# Redesigning an antibody Fv against a Roseburia DUF3793 family protein

Target sequence: MSQEVYEMITRLDRERIETHLVVQCAPMISGMKVSNLLNVEKKLAPQMKQVLERSGISYYLLLESEDKATFLVYREDGLKAYLMQDRVCQSMKSFGYESLDLSDVLSRFQKRYADCMEQIAEFPHEMGLLLGYPVEDVEGFIENKGHNYLYAGYWKVYGHVEEKKALFNRYEEARKVLIQLLASGRSVSEMAACYA

Starting Fv: VH: EVQLLESGGGVVQPGGSLRLSCAASGFTFKYSSMNWVRQAPGRGLEWVSAIEAGDSYTYYADSVKGRFTISRDNSKNTLYLQMNSLRAEDTAVYYCAKAKFYPSPFVSAFYIDYWGQGTLVTVSS VL: DIVMTQSPLSLPVTPGEPASISCRSSQSLLGDQLLVGLDWYLQKPGQSPQLLIYLEWDRFSGVPDRFSGSGSGTDFTLKISRVEAEDVGVYYCMQGLQTPYTFGQGTRLEIK

A model of the two together, with the target as the first chain:
């Protein structure tokens, strides 16, 4: 994250869920990714649900602690389509996903995520696919055990570095634009409709 | 209850070697990042080395790279630090540290949730 | 390497008064997937370090609620709302975003 974007964020209202959505989920809101993770204080979850439902954006609880919750936040049709791409589908099946029905996928992933966070199971590498990362980078990560990456930005890159650097720059620019729109009084539901 | 018990500290001459051990219990050792952190007398904390869960990939601070080797034996729930070519500046209390690692390695957060009692290494002529 | 700079390095306080410790990183610790790689440790006299706050503001199990963490990417604060005698020791911030993991210099909190 650039220092310019960081300074813009410091001027936003942190008790407002839309601040967190724009900061954490800009690539997904702007239509460049199918999903993002969202970590929020539990007290903001009711606000989050209202804003996301109004925006046509889906969410799925992955883990809940004493005062925080982690959600997968996604565009349902986009994530379904991504999982049905041949190479993505094959990779998901290699992780033991027999059904690629989204509810089955998310339920199984939720369990694997929680077990990993409690340090009683290994890392669920399909998380990269559910976050919409390119299959080459997910598989490259697995083959290299997270090492020997060519570049690190929003994820560790194992191929097509210049293309991914350009993509990460577009993610950062989208975040800047969404922060400016939020500061000018636009809602996340208005932003999401623009990129739908 | 998480327990980390270091041993193997002592006095050694410059250029000498020591092997530290850390016996672990109360958690699933093989799924934890294990670390060494040191503290020179009257000084602050310095991270020394890490070994990842599962695959034994290792990381080192520049000050110890090439001289220290971190390893683990998951069947014995034991972490090791082989320290060679020791120097006076390696004099410190060495802590065994269990870490929790969040799931995206390029955006993940690492934190040490449990520390051992430490073992003193003194390098002096 | 990410450099962590604490201030003040020495903090004399009167029991019952608030205290505040600052930590600044040489680059942003805010990951784009939401995790802030900034943790706080306390080393009481003669003891090993112990975790107080992880991921910027989460209190570790058993840590009293008079401790709180906050921050914004590069500037972080540990606050103690009412200092007690048992709070004496050296406080360290640490970045856990990338290797080599790095600590601040420490802040020695003392009762005056």
């Amino acid at each position: 994250m650039s220092q310019e974007v960081y300074e813009m964020i410091t001027r936003l209202d942190r008790e407002r869920i839309e601040t967190h959505l724009v900061v954490q989920c800009a690539p997904m809101i702007s239509g460049m990714k199918v999903s993002n993770l969202l970590n929020v204080e539990k007290k903001l979850a009711p606000q989050m649900k209202q804003v996301l439902e109004r925006s046509g954006i889906s969410y799925y609880l992955l883990l809940e602690s004493e005062d925080k919750a982690t959600f997968l936040v996604y565009r349902e049709d986009g994530l379904k389509a991504y999982l049905m791409q041949d190479r993505v589908c094959q990779s998901m099946k290699s992780f033991g996903y027999e059904s690629l029905d989204l509810s089955d996928v998310l339920s199984r992933f939720q369990k694997r995520y929680a077990d990993c966070m409690e340090q009683i199971a290994e890392f669920p590498h399909e998380m990269g696919l559910l976050l919409g990362y390119p299959v080459e980078d997910v598989e490259g990560f697995i083959e290299n055990k997270g090492h020997n990456y060519l570049y690190a930005g929003y994820w560790k890159v194992y191929g097509h570095v210049e293309e991914k650097k350009a993509l990460f720059n577009r993610y950062e620019e989208a975040r800047k634009v969404l922060i400016q729109l939020l500061a000018s009084g636009r809602s996340v539901s208005e932003m999401a409709a623009c990129y739908a | 209850e998480v327990q980390l018990l270091e041993s193997g500290g002592g006095v050694v001459q410059p250029g000498g070697s020591l092997r530290l051990s850390c016996a672990a219990s109360g958690f699933t050792f093989k799924y934890s990042s294990m670390n060494w952190v040191r503290q020179a007398p009257g000084r602050g904390l310095e991270w020394v080395s890490a070994i990842e869960a599962g695959d034994s990939y290792t990381y080192y601070a520049d000050s110890v790279k090439g001289r220290f080797t971190i390893s683990r034996d998951n069947s014995k729930n034991t972490l090791y630090l082989q320290m060679n070519s020791l120097r006076a500046e390696d004099t410190a209390v060495y802590y065994c540290a269990k870490a929790k690692f969040y799931p995206s390695p390029f955006v993940s957060a690492f934190y040490i949730d449990y520390w051992g009692q430490g073992t003193l290494v003194t390098v002096s002529s | 390497d990410i450099v962590m700079t604490q201030s003040p390095l020495s903090l004399p306080v009167t029991p019952g008064e608030p205290a505040s410790i600052s930590c600044r990183s040489s680059q942003s610790l805010l990951g784009d997937q939401l995790l802030v790689g900034l943790d706080w440790y306390l080393q009481k006299p003669g003891q090993s370090p112990q975790l107080l706050i992880y991921l910027e503001w989460d209190r570790f199990s058993g840590v009293p609620d008079r401790f709180s963490g906050s921050g914004s990417g590069t500037d972080f604060t540990l606050k103690i709302s009412r200092v007690e005698a048992e709070d004496v020791g050296v406080y360290y911030c640490m970045q856990g975003l990338q290797t080599p993991y790095t600590f601040g210099q420490g802040t020695r909190l003392e009762i005056k």

In the starting complex, the heavy-chain CDR-H1 lay along target residues Q119 to E122, while CDR-H2 met K145 and H147. CDR-H3 reached a hydrophobic surface that included target M117, F123, Y133 and F141. The light chain touched the target's N-terminal region and residues around Q24 and K68. Numbering is sequential along each chain rather than following an antibody scheme.

All structures and effects on binding were computed, not measured.

## Candidate 1

Heavy-chain P103L + V107I likely left complex formation unaffected and was set aside. The binder shifted, and heavy-chain L103 rested against target F141, whereas the proline had covered M117 and F123. Neither residue at heavy-chain 107 made a lasting contact. One hydrophobic contact appeared to have been traded for another.

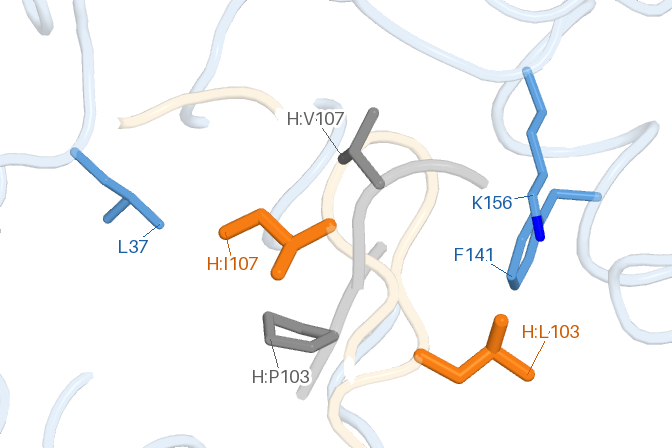
Heavy-chain P103L + V107I near target L37, F141 and K156, with old side chains gray, new ones orange and target residues blue. Each close-up shows one of several predicted models, with close polar atoms joined by dashes; the text counts only contacts that most of the models share.

## Candidate 2

With heavy-chain E52S + light-chain L34S, predicted binding suffered, and the pair was dropped. Light-chain L34 had packed against target Q24 and L37; in a shifted pose, the serine hydrogen-bonded to the backbone of V23 and Q24. Heavy-chain 52 lost its slight contact with target H147. The new hydrogen bonds may not have repaid the loss of two larger side chains.

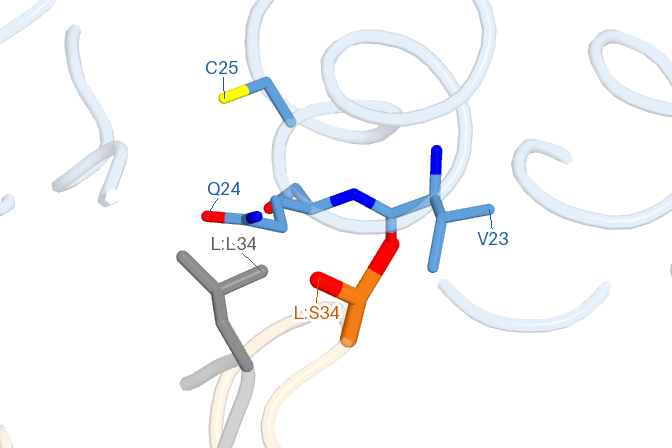
Light-chain L34S beside target V23, Q24 and C25.

## Candidate 3

Heavy-chain Y31L + Y57N + light-chain L34K + L55Y did essentially nothing to predicted binding and was not kept. As the pose moved, heavy-chain L31 covered only A121 and E122 of the four target residues under the tyrosine, while heavy-chain N57 added a hydrogen bond to target H147. Light-chain K34 lay against target V23 and Q24, and light-chain Y55 made no stable contact. Gains and losses may have cancelled.

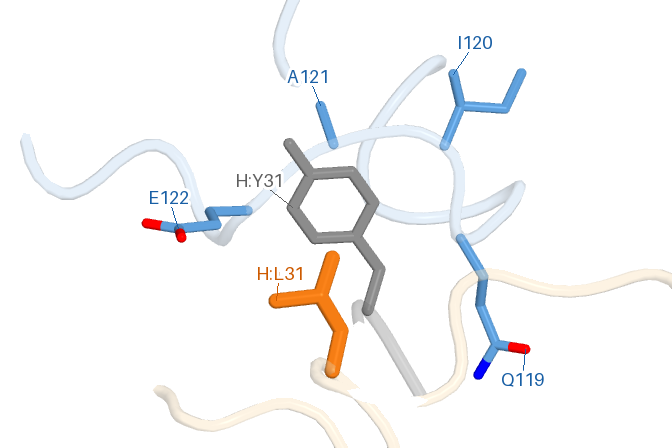
Heavy-chain Y31L beside target Q119 to E122.

## Candidate 4

With heavy-chain Y31P + Y57V + P105E + light-chain W57H in place, the binder was predicted to match the best design so far, which therefore stood. In a changed pose, heavy-chain P31 still covered target Q119 to E122, and heavy-chain V57 met K145 and H147. Heavy-chain E105 left target F141 and K156 for a salt bridge with K33 and hydrogen bonds nearby. Light-chain H57 only grazed target E41 and K68, where the tryptophan had packed. The added polar contacts brought no net advantage.

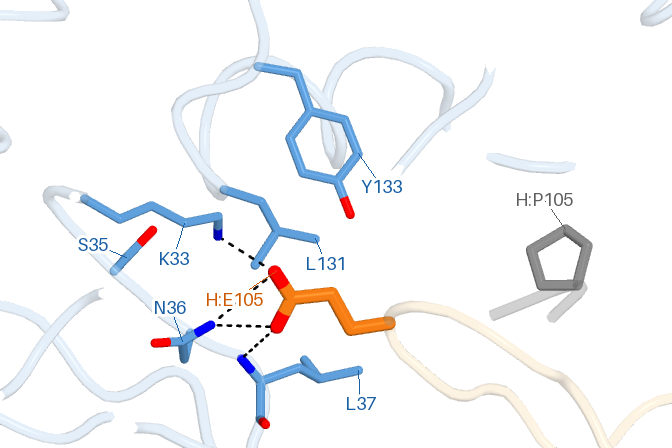
Heavy-chain P105E among target K33, N36, L37, L131 and Y133.

## Candidate 5

When heavy-chain Y31L + light-chain Q33D was applied, the modelled hold on the target persisted unchanged, and neither substitution was retained. Heavy-chain L31 kept target I120 and A121 but gave up Q119 and E122. Light-chain 33 was peripheral before and after. As in candidate 3, a smaller hydrophobic residue seemed acceptable at heavy-chain 31.

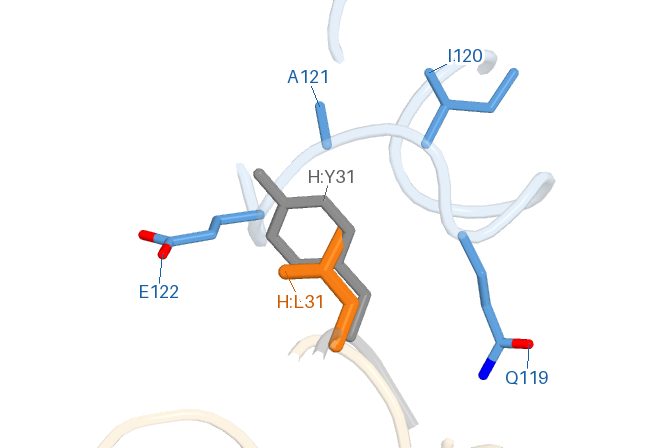
Heavy-chain Y31L against target Q119, I120, A121 and E122.

## Candidate 6

With heavy-chain T28I + G54E + S104D + F106Y in place, predicted binding was stronger, and this became the best design so far. Heavy-chain I28 packed against target I120, which the threonine had only brushed. In CDR-H3, heavy-chain D104 settled against target F123 and M127, and heavy-chain Y106 exchanged Y154 and W155 for F123 and F141 while keeping Y133.

Fuller packing on this aromatic surface plausibly outweighed the placement of heavy-chain E54 near the like-charged target E122. No single substitution could be credited.

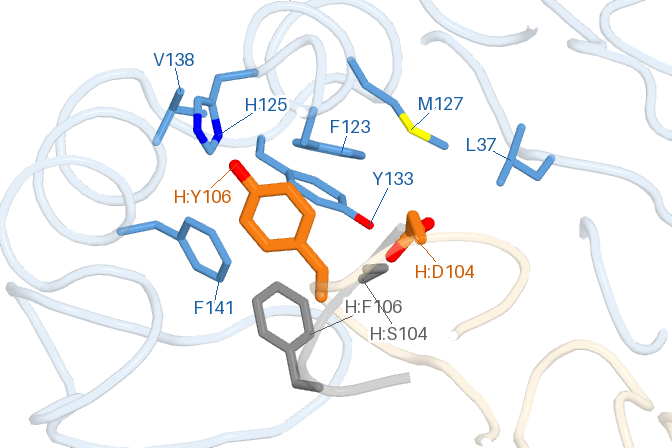
Heavy-chain F106Y + S104D among target F123, H125, M127, Y133 and F141.

## Candidate 7

Heavy-chain I28G + light-chain G31S likely left complex formation unaffected and was not adopted. Heavy-chain 28 lost its packing on target I120 but formed a backbone hydrogen bond with Q119. Light-chain S31 made a similar bond with target M1, which the glycine had scarcely reached. Main-chain bonding may have compensated for the missing isoleucine.

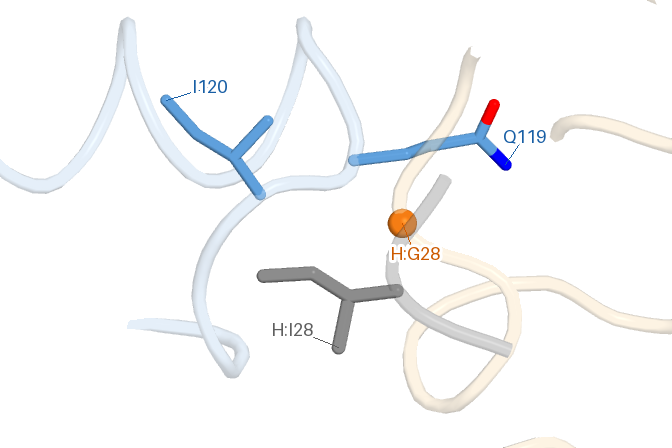
Heavy-chain I28G beside target Q119 and I120.

## Candidate 8

With heavy-chain I28L + Y31W + Y102T + light-chain Q33L, predicted binding suffered greatly, and the set was rejected. The binder moved, heavy-chain L28 slid from target I120 to A121, and heavy-chain W31 retained only E122. Heavy-chain 102 lost a hydrogen bond to target T70, and light-chain 33 lost a backbone bond to target Q24. With so many contacts disturbed, the cause could not be isolated.

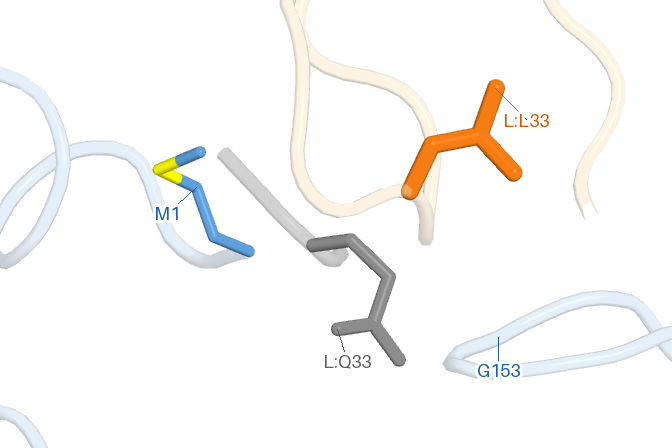
Light-chain Q33L near target M1 and G153.

## Candidate 9

Heavy-chain Y31W + S32D sharply reduced predicted binding and was discarded. The pose shifted, leaving heavy-chain W31 on target Q119 alone and heavy-chain D32 without a steady partner. The hydrogen bond from heavy-chain K98 to target Q119 also disappeared. Both tryptophan candidates had lost most of this target segment, suggesting that the indole was too bulky, although it was never tested alone.

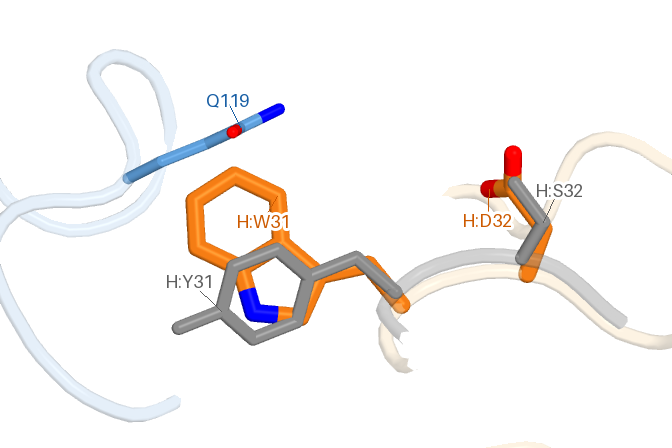
Heavy-chain Y31W + S32D near target Q119.

## Candidate 10

With heavy-chain Y57D + D104S in place, the binder was predicted to fall far short of the best design so far and was abandoned. Heavy-chain D57 no longer packed against target H147, and heavy-chain E52 lost its hydrogen bond to that histidine. Heavy-chain S104 kept target M127 but lost F123. Asparagine and valine at heavy-chain 57 had both preserved the histidine contact, so its loss may have mattered, as may the reversion at 104.

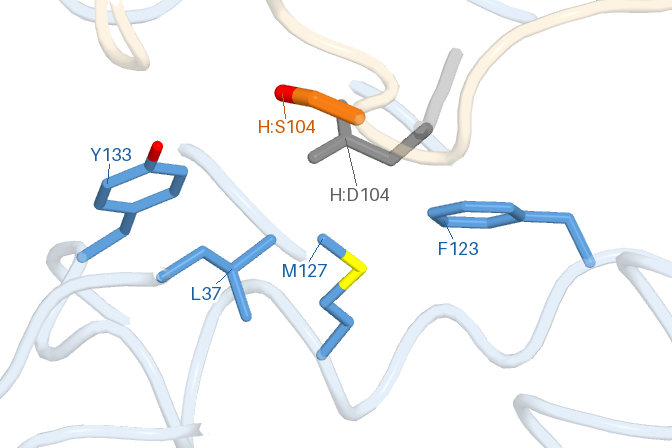
Heavy-chain D104S near target L37, F123, M127 and Y133.

## Candidate 11

When heavy-chain A99E + F101P was applied, the modelled hold on the target strengthened, and both substitutions were carried forward. Heavy-chain P101 packed against target M117 and Q119, whereas the phenylalanine had only skimmed M117. Heavy-chain 99 lost its backbone hydrogen bond to target Q119, but heavy-chain I28 gained one, and heavy-chain Y106 bonded to the backbone of target H125. Proline restricts the main chain and may have held CDR-H3 in a better-fitting shape.

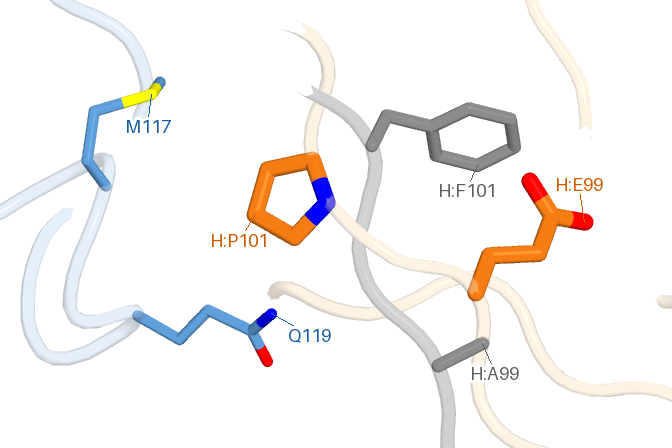
Heavy-chain F101P + A99E beside target M117 and Q119.

## Candidate 12

With heavy-chain S32A + V107I in place, predicted binding was stronger than for the best design so far, which this candidate replaced. Heavy-chain A32 remained at the fringe of target Q119, and heavy-chain I107 only grazed G153 to W155. Elsewhere, heavy-chain Y31 gained a backbone hydrogen bond to target Q119, and heavy-chain D55 packed against K145.

The substituted residues' own contacts did not explain the gain. V107I had brought no net benefit in candidate 1, so the effect may have depended on S32A or on the remodelled loop.

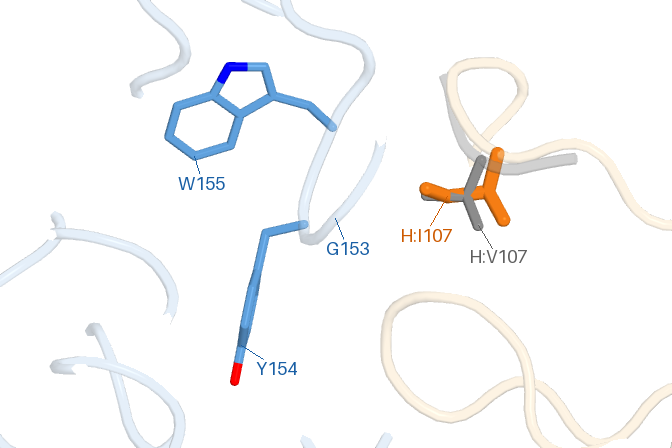
Heavy-chain V107I near target G153, Y154 and W155.

## Candidate 13

Heavy-chain Y31F + D104E + light-chain G31I + L34K likely disfavored complex formation and was not kept. Heavy-chain F31 lost target Q119, and the longer heavy-chain E104 gave up the aspartate's hydrogen bond to target Y133 to lie against L37. Light-chain I31 lost the backbone bond to target M1, and light-chain K34 lost the leucine's packing on V23, Q24 and R175. Even the conservative substitutions thus coincided with lost contacts.

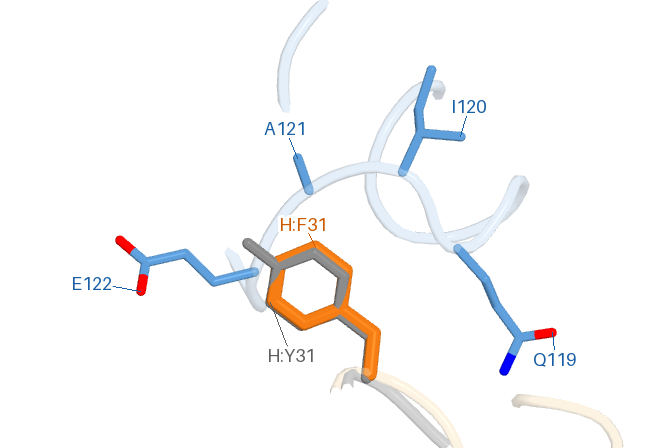
Heavy-chain Y31F beside target Q119 to E122.

## Candidate 14

With heavy-chain A109G + light-chain Q33G, predicted binding suffered badly, and the pair was rejected. Light-chain Q33 had by now come to link target M1 and Y154 through hydrogen bonds, also packing against Y154; glycine kept none of this. Heavy-chain 109 had no stable contact in either form. Lost bonding, perhaps with greater flexibility in both loops, was a plausible cause.

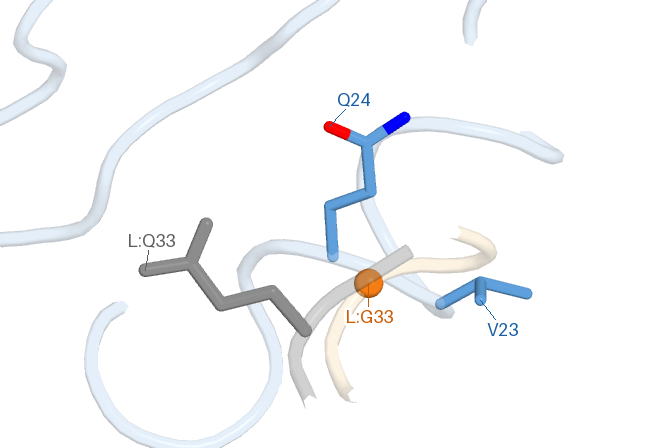
Light-chain Q33G near target V23 and Q24.

## Candidate 15

Heavy-chain S33T + K100Y greatly reduced predicted binding and was discarded. Heavy-chain Y100 reached target M117, where the lysine had no steady contact, and heavy-chain 33 stayed clear of the target. However, heavy-chain Y31 lost I120 and its backbone bond to Q119 on the target, and heavy-chain P101 also left Q119. The added bulk may have displaced these neighbors.

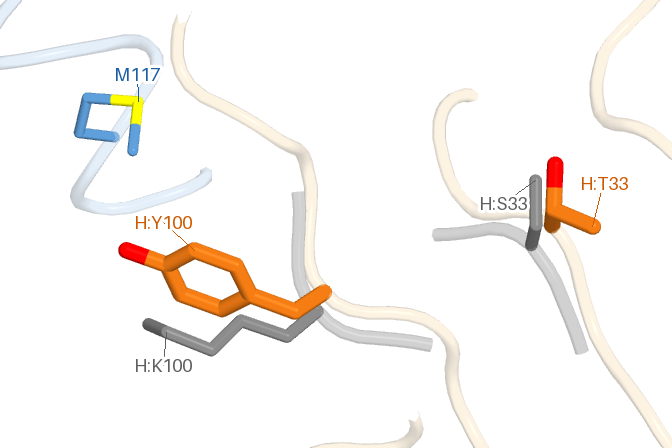
Heavy-chain K100Y + S33T near target M117.

## The resulting design and what the target favors

Candidate 12 was the best overall, with a confidently modelled interface and far better predicted binding than the starting Fv. It carried heavy-chain T28I + S32A + G54E + A99E + F101P + S104D + F106Y + V107I and the original light chain.

Final Fv: VH: EVQLLESGGGVVQPGGSLRLSCAASGFIFKYASMNWVRQAPGRGLEWVSAIEAEDSYTYYADSVKGRFTISRDNSKNTLYLQMNSLRAEDTAVYYCAKEKPYPDPYISAFYIDYWGQGTLVTVSS VL: DIVMTQSPLSLPVTPGEPASISCRSSQSLLGDQLLVGLDWYLQKPGQSPQLLIYLEWDRFSGVPDRFSGSGSGTDFTLKISRVEAEDVGVYYCMQGLQTPYTFGQGTRLEIK

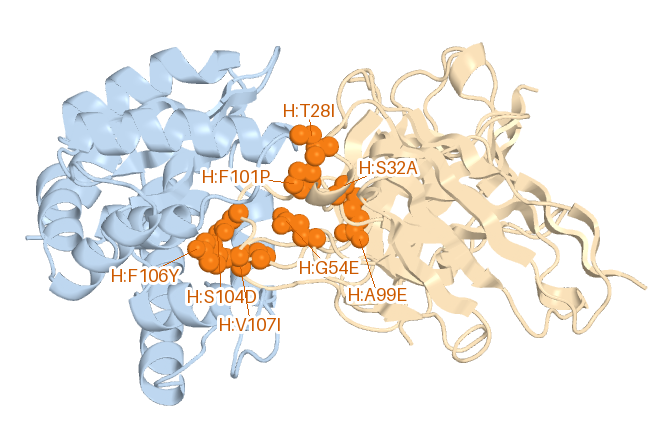
The final complex, with the target pale blue, the binder pale orange and side chains that differ from the start shown as orange spheres.

The predictions favored close CDR-H3 packing on the target's hydrophobic surface. Prolines at heavy-chain 101 and 105 covered target M117, with P105 also meeting F123 and M127. Heavy-chain Y106 combined aromatic packing against target F123, Y133 and F141 with hydrogen bonds to the backbone of H125 and G128. A short acidic residue at heavy-chain 104 bonded to target Y133.

Target Q119 to E122 favored backbone hydrogen bonds and side chains that lay along it, supplied by heavy-chain I28 and Y31, with heavy-chain K98 bonding to Q119. Target H147 was held by heavy-chain E52 and an uncharged residue at heavy-chain 57. In the light chain, G31 and Q33 provided hydrogen bonds and L34 provided hydrophobic packing.

The predictions argued for avoiding tryptophan at heavy-chain 31, aspartate at 32 or 57, tyrosine at 100, and replacement of D104. They also disfavored glycine or leucine at light-chain 33. Because every substitution was tested alongside others, these preferences remained inferences.